# Designing a minibinder against a STAS/SEC14 domain protein

A tyrosine near the end of a helix, with an arginine close by on another helix, marks the site on this STAS/SEC14 domain-containing protein from Motiliproteus. A 72-residue minibinder lies across it. All the structures and changes in binding described here are a computer model's predictions, and none is an experimental observation.

Target sequence: MAITYTVKPLNQLIVVKYLGKNSDKGVISFFSELIDDPELDLHCDLLIDVTDAVVDAPESVERYTGLRRHWNSKWPQSSRIAVIAPLDLTYGMARMHIAYTGRSEEQYQVFRSAQEALAWLDQPASVLED

Starting binder sequence: SMRRKVKQAYIDAAHMLRRKIAAETDPEAKRQLKTYLKKVLAFAKQMLAAIDEENGGKGGENDDEFDELAKV

The binder meets the target with two helices. Helix 1 runs along the target stretch from D88 to the tyrosine, Y100. Helix 2 reaches from the loop around target A57 to the arginine, R68. Each mutant is built on the template, the best design so far, and is compared with it. All substitutions are in the binder.

1. A13F outperforms the starting design in silico by a wide margin. In helix 1, A13 touches target G92 and M96, and the phenylalanine keeps both while reaching L89. Binder M16 also gains contact with L89, as L17 loses it. Glycine has no side chain, so G92 probably leaves a hollow among hydrophobic neighbours that a ring fills better than a methyl group. This mutant becomes the template.

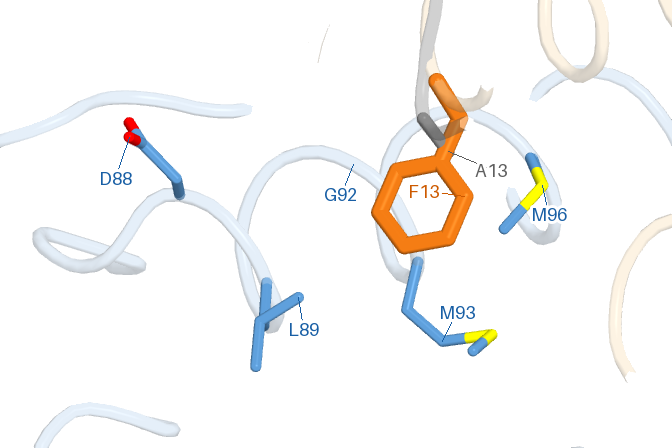
A13F near target L89, G92, M93 and M96, with the old side chain in gray, the new one in orange and target residues in blue. Only one of the repeated predictions is pictured each time, with dashes for its possible hydrogen bonds; the text goes by what most predictions agree on, which may be fewer bonds.

2. With D12K and K20F, the mutant underperforms in silico. Both positions are in helix 1. D12 only grazes target R95, and lysine puts a positive charge beside that arginine. K20 forms a salt bridge with target D88, which phenylalanine can lean against but cannot pair with. Both substitutions worsen the charge match, so either could be responsible.

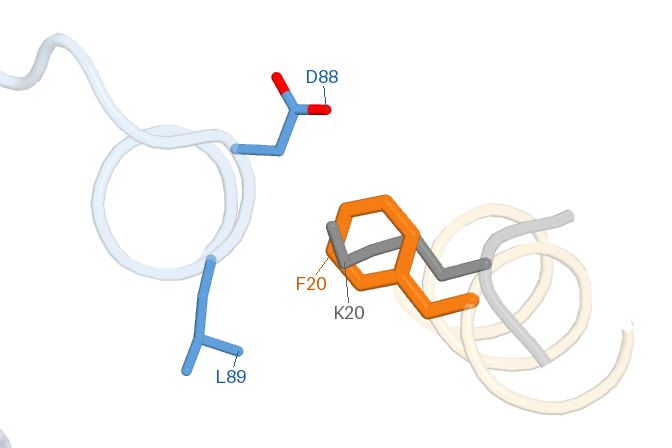
K20F beside target D88 and L89.

3. Pairing M47Y with I51P gives a mutant that underperforms heavily in silico. In helix 2, M47 spans target V61, Y64 and Y100, whereas the tyrosine touches only Y100. I51 also rests on Y100, but proline makes no lasting contact. Binder Y10 gains a hydrogen bond to Y100, while E54 loses its salt bridge to target R68. Proline lacks the backbone NH a helix needs and may distort this segment, though its effect cannot be separated from that of M47Y.

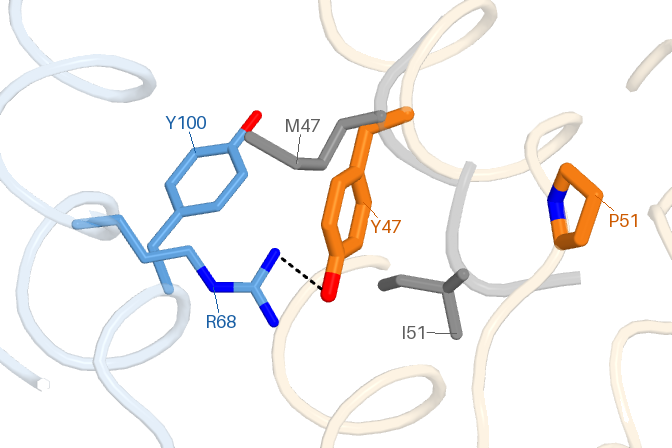
M47Y and I51P near target R68 and Y100, with the old binder laid onto the new pose.

4. The mutant carrying M2L and F13I underperforms the template in silico. At the start of helix 1, M2 touches target R68, Y100 and G102, and leucine retains only Y100. Isoleucine at 13 keeps G92 and gains M93, but gives up L89 and M96. New contacts from binder Y36 to target V55 and D56 do not compensate. Both replacements are branched and shorter, suggesting that reach matters as well as hydrophobicity.

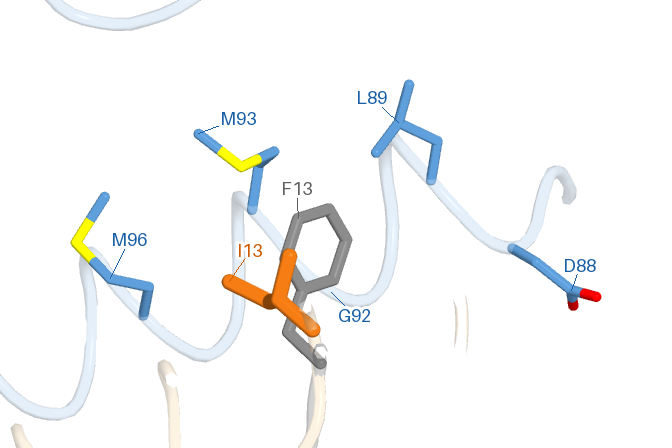
F13I among target L89, G92, M93 and M96.

5. Q46S and I51K together underperform in silico. Position 46 in helix 2 only brushes target V61, whether it holds glutamine or serine. Lysine at 51 still lies against target Y100 but brings a positive charge close to R68. Binder M2 also loses Y100, and M16 loses L89. Repulsion from R68 is a plausible cause, although neither substitution is tested alone.

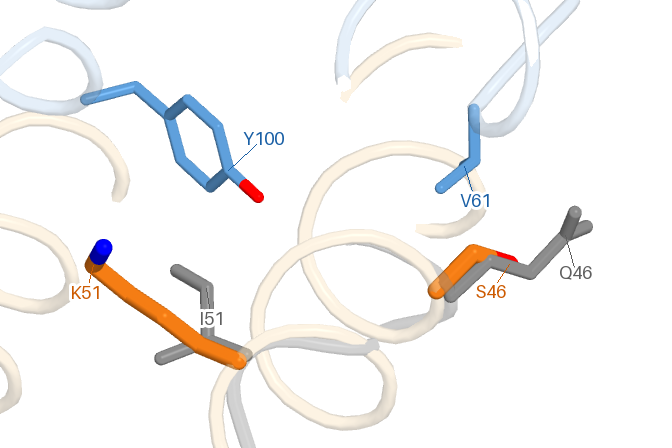
Q46S and I51K near target V61 and Y100.

6. Next come Y36F and D67E, and the mutant outperforms the template in silico. Y36 in helix 2 touches target A57 and L89, while phenylalanine settles along the loop at V55, D56 and A57. Binder position 67, in helix 3, makes no steady contact with either side chain. That makes Y36F the likelier contributor, although the pair alone cannot establish it. Both substitutions enter the template.

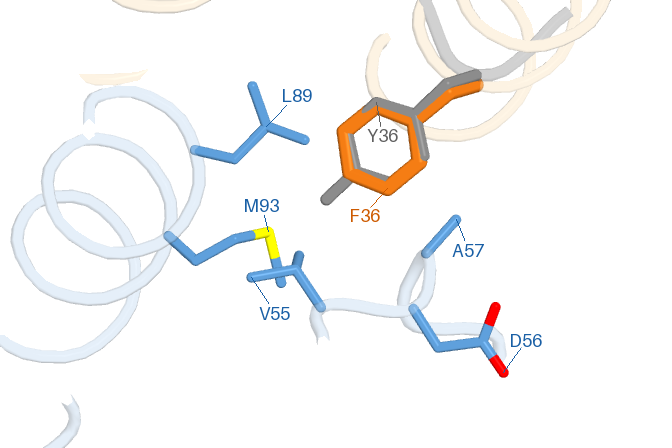
Y36F beside target V55, D56, A57, L89 and M93.

7. The reversion F36Y underperforms in silico. The restored tyrosine keeps target A57 but loses V55 and D56. Because binder E67 stays in place, this mutant isolates position 36 and supports phenylalanine there. The two rings differ only by a hydroxyl group, which may be awkward to accommodate against this loop. The template keeps F36.

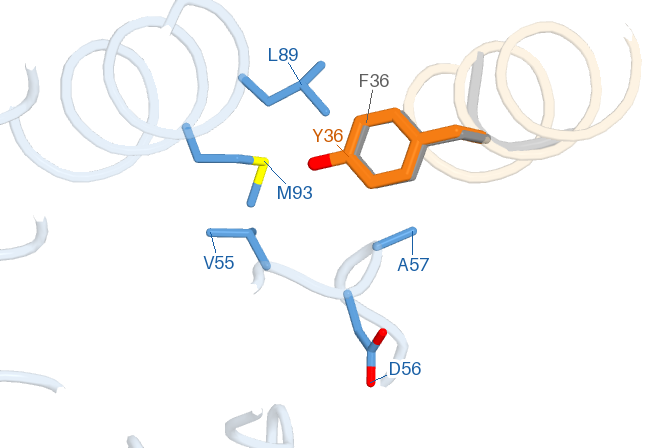
F36Y beside target V55, D56, A57, L89 and M93.

8. Introducing M2R and K5R yields a mutant that outperforms the template in silico. Like methionine, R2 lies along target R68 and Y100, and it adds a hydrogen bond to the Y100 backbone. Position 5 stays peripheral, grazing A99 before and after. Binder M47 gains target V61 and Y64, and E54 gains a hydrogen bond to Y100 while losing a salt bridge to R69. Backbone carbonyls at the end of a helix are good partners for arginine, which may offset the like charge of R68. Credit belongs to the pair, and both are carried forward.

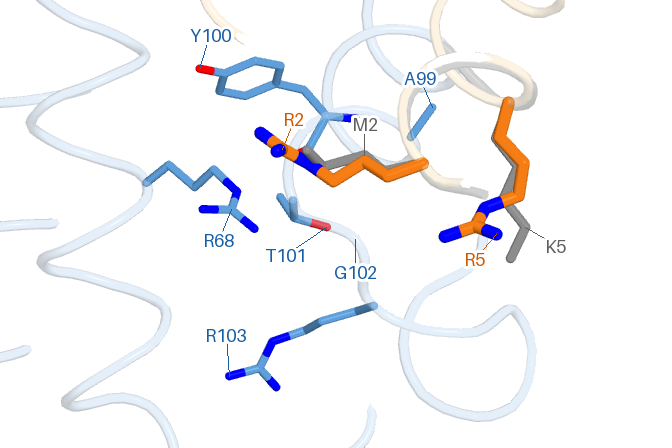
M2R and K5R near target R68 and the stretch from A99 to R103.

9. Combined, R2Q and F13A severely underperform in silico. Glutamine loses the backbone hydrogen bond and only skims target R68, Y100 and G102. F13 covers L89, G92, M93 and M96 in this template, and alanine retains just M96. Binder F36 and V40 pick up M93 and M96, but do not rescue the mutant. Given the large gain from A13F alone, removing the ring probably explains much of the loss.

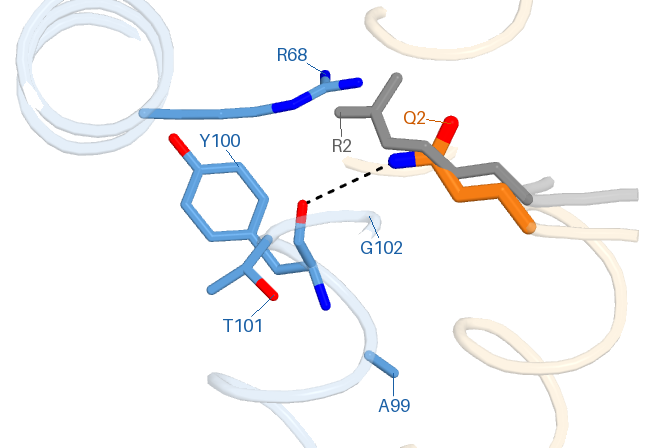
R2Q near target R68, A99, Y100 and G102.

10. V6G with A9T performs on a par with the template in silico. In helix 1, V6 rests on target A99 and Y100, and glycine leaves only a faint contact with A99. Position 9 shifts from M96 to R95 and A99 on becoming threonine. The larger residue may compensate for the smaller one a turn away, or both positions may be tolerant. The template is unchanged.

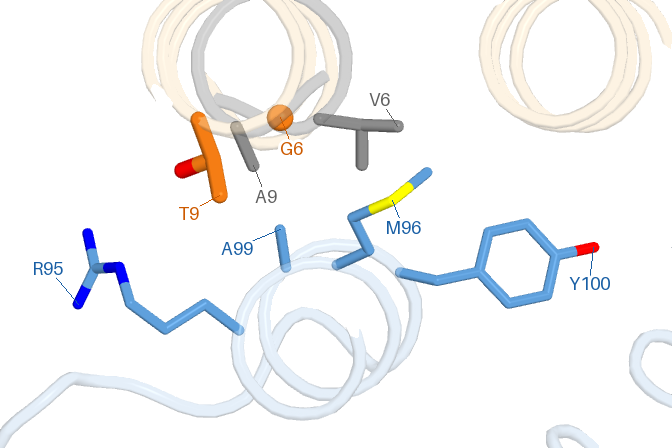
V6G and A9T facing target R95, M96, A99 and Y100.

11. F43E makes no appreciable difference in silico. The ring in helix 2 lies across target P58, E59, S60, V61 and Y64, whereas glutamate touches only P58. Elsewhere, binder D12 gains a salt bridge to target R95 and M16 reaches L89, while K39 and Q46 lose contacts. These shifts may cancel, but the contacts do not clearly explain the result. An extensive contact need not be an essential one. F43 stays in the template.

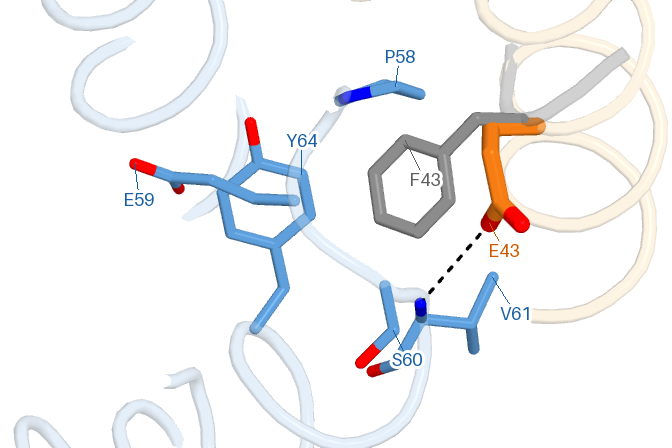
F43E beside target P58, E59, S60, V61 and Y64.

12. When R2Q is paired with V6T, the mutant underperforms in silico. This time glutamine keeps the hydrogen bond to the target Y100 backbone and touches G102, but loses the side-chain packing against R68 and Y100. Threonine retains valine's contacts and adds a hydrogen bond to the A99 backbone. Backbone bonds alone thus appear insufficient, and arginine's long side chain may matter too. The loss is milder than in mutant 9, consistent with F13A doing much of the damage there.

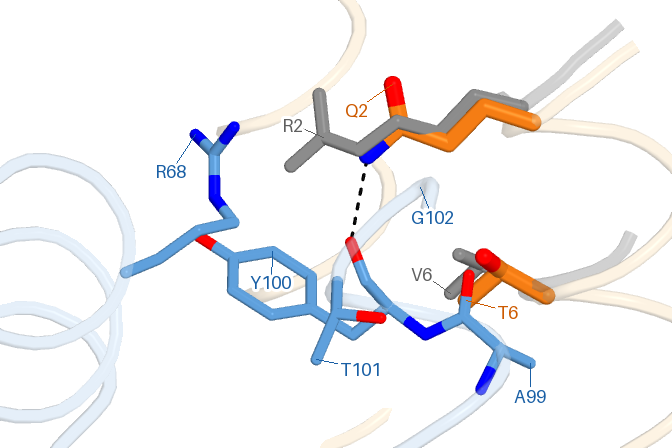
R2Q and V6T near target R68, A99, Y100 and G102.

13. A mutant with R5H and L17Y underperforms the template in silico. Both positions sit at the margin of the interface. R5 grazes target A99 and G102, histidine only A99, and position 17 hardly reaches L89 as either residue. Binder F13 loses target M93, which hints at disturbed packing nearby, but the direct contacts offer little explanation.

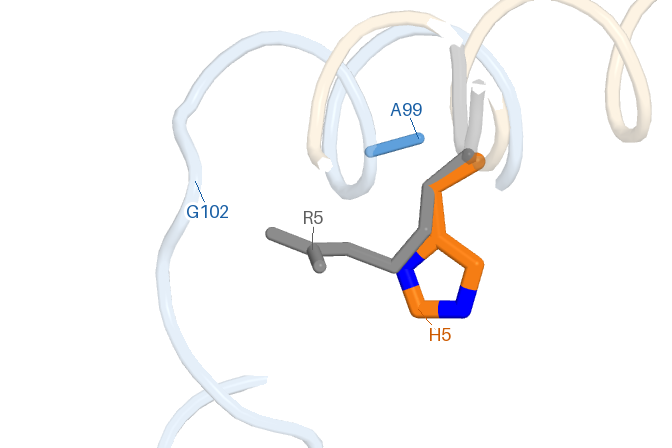
R5H near target A99 and G102.

14. On its own, M16Y underperforms in silico. Methionine and tyrosine both lie against target D88, so the substituted position seems little changed. However, binder K20, a turn along helix 1, loses both its packing and its salt bridge with D88. The rigid ring probably crowds the lysine out, showing how a substitution can act through a neighbour.

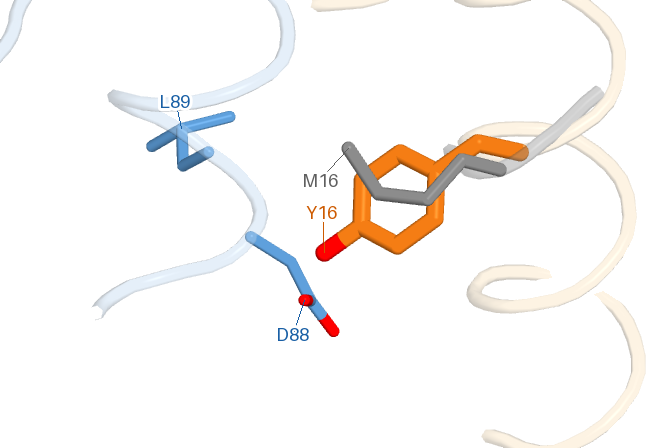
M16Y beside target D88 and L89.

15. R2I plus F43Y also underperforms in silico. Isoleucine touches target Y100 and G102, but loses R68 and cannot donate a side-chain hydrogen bond. Tyrosine at 43 keeps P58, E59 and S60 while losing V61 and Y64. Since glutamate at 43 loses those same contacts without penalty, R2I is the likelier cause, though a cost from tyrosine cannot be excluded.

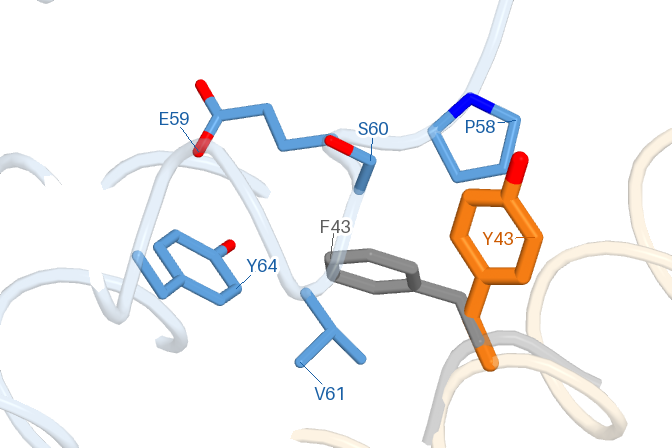
F43Y beside target P58, E59, S60, V61 and Y64.

16. The single substitution E54F underperforms by a large margin in silico. Toward the end of helix 2, E54 forms a salt bridge with target R68 and a hydrogen bond with Y100. Phenylalanine makes no stable contact at all, and binder R2 also loses its packing against R68. The hydrogen bond disappears in mutant 10 without harm, so the salt bridge is probably the greater loss. The acid may also help R2 and R68 tolerate each other's charge.

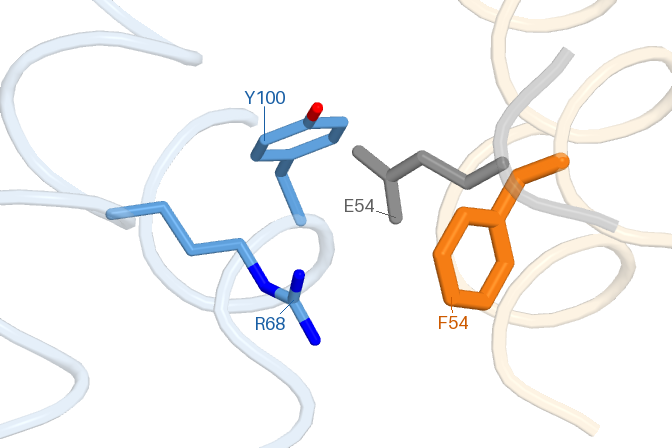
E54F near target R68 and Y100.

17. With L41R and A50E, the mutant outperforms the template in silico. Position 41 in helix 2 has no steady target contact before or after. A50 only brushes target V61, T65 and Y100, while the longer glutamate lies against V61 and Y100. Binder R2 gains G102, R5 gains A99, and D12 forms a salt bridge with R95, though that bridge also appears in poorer mutants. The contacts make A50E look the more useful substitution but do not prove it. Both join the template.

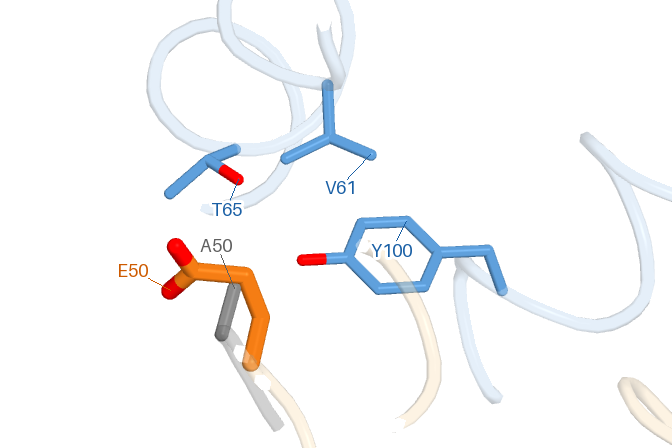
A50E near target V61, T65 and Y100.

18. Reverting with E50A leaves performance in silico about level. Alanine keeps contact with target Y100 and loses V61, so the extra reach of glutamate seems to add little. This points to L41R as a source of the previous gain, which its contacts do not explain. An effect on the binder's own fold or charge is possible. The template retains E50.

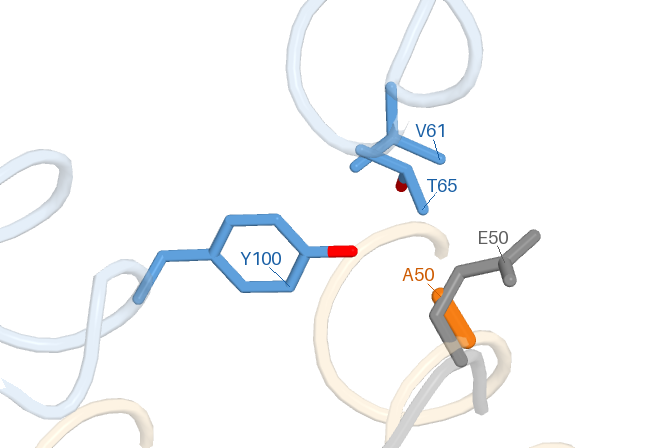
E50A near target V61, T65 and Y100.

The best design overall is mutant 17, which carries M2R, K5R, A13F, Y36F, L41R, A50E and D67E. It far outperforms the starting design in silico, and its interface is predicted with confidence.

Final binder sequence: SRRRRVKQAYIDFAHMLRRKIAAETDPEAKRQLKTFLKKVRAFAKQMLAEIDEENGGKGGENDDEFEELAKV

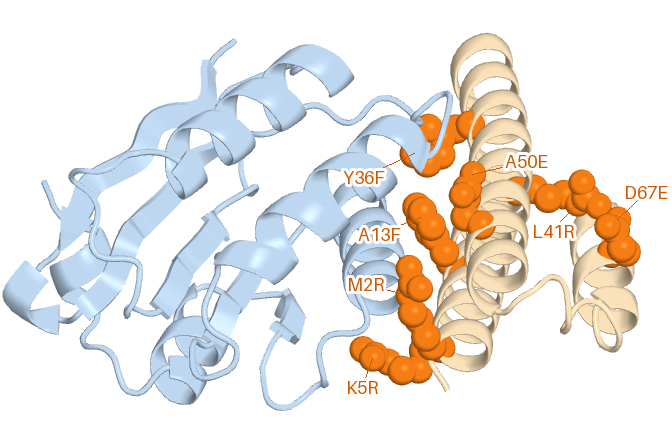
The whole final complex, with the target in pale blue, the binder in pale orange and side chains that differ from the start as orange spheres.

The predictions favor a hydrophobic centre with matched charges at its edges. The clearest preferences are phenylalanine at binder position 13, over target G92 and between L89, M93 and M96, and glutamate at 54, paired with target R68. Position 36 does better with phenylalanine than tyrosine against the V55 to A57 loop. Evidence from paired substitutions also supports arginine at 2 by the target Y100 backbone, M47 and I51 against Y100, and D12 and K20 opposite target R95 and D88. Arginines at 5 and 41 accompany gains whose basis is less clear, while positions 6, 9, 43 and 50 tolerate the changes that leave performance level.

The predictions argue against shrinking F13, replacing the acid at 54 with a ring, or crowding K20 with tyrosine at 16. More tentatively, they disfavor proline within helix 2 and lysine at 12 or 51, where it meets a target arginine.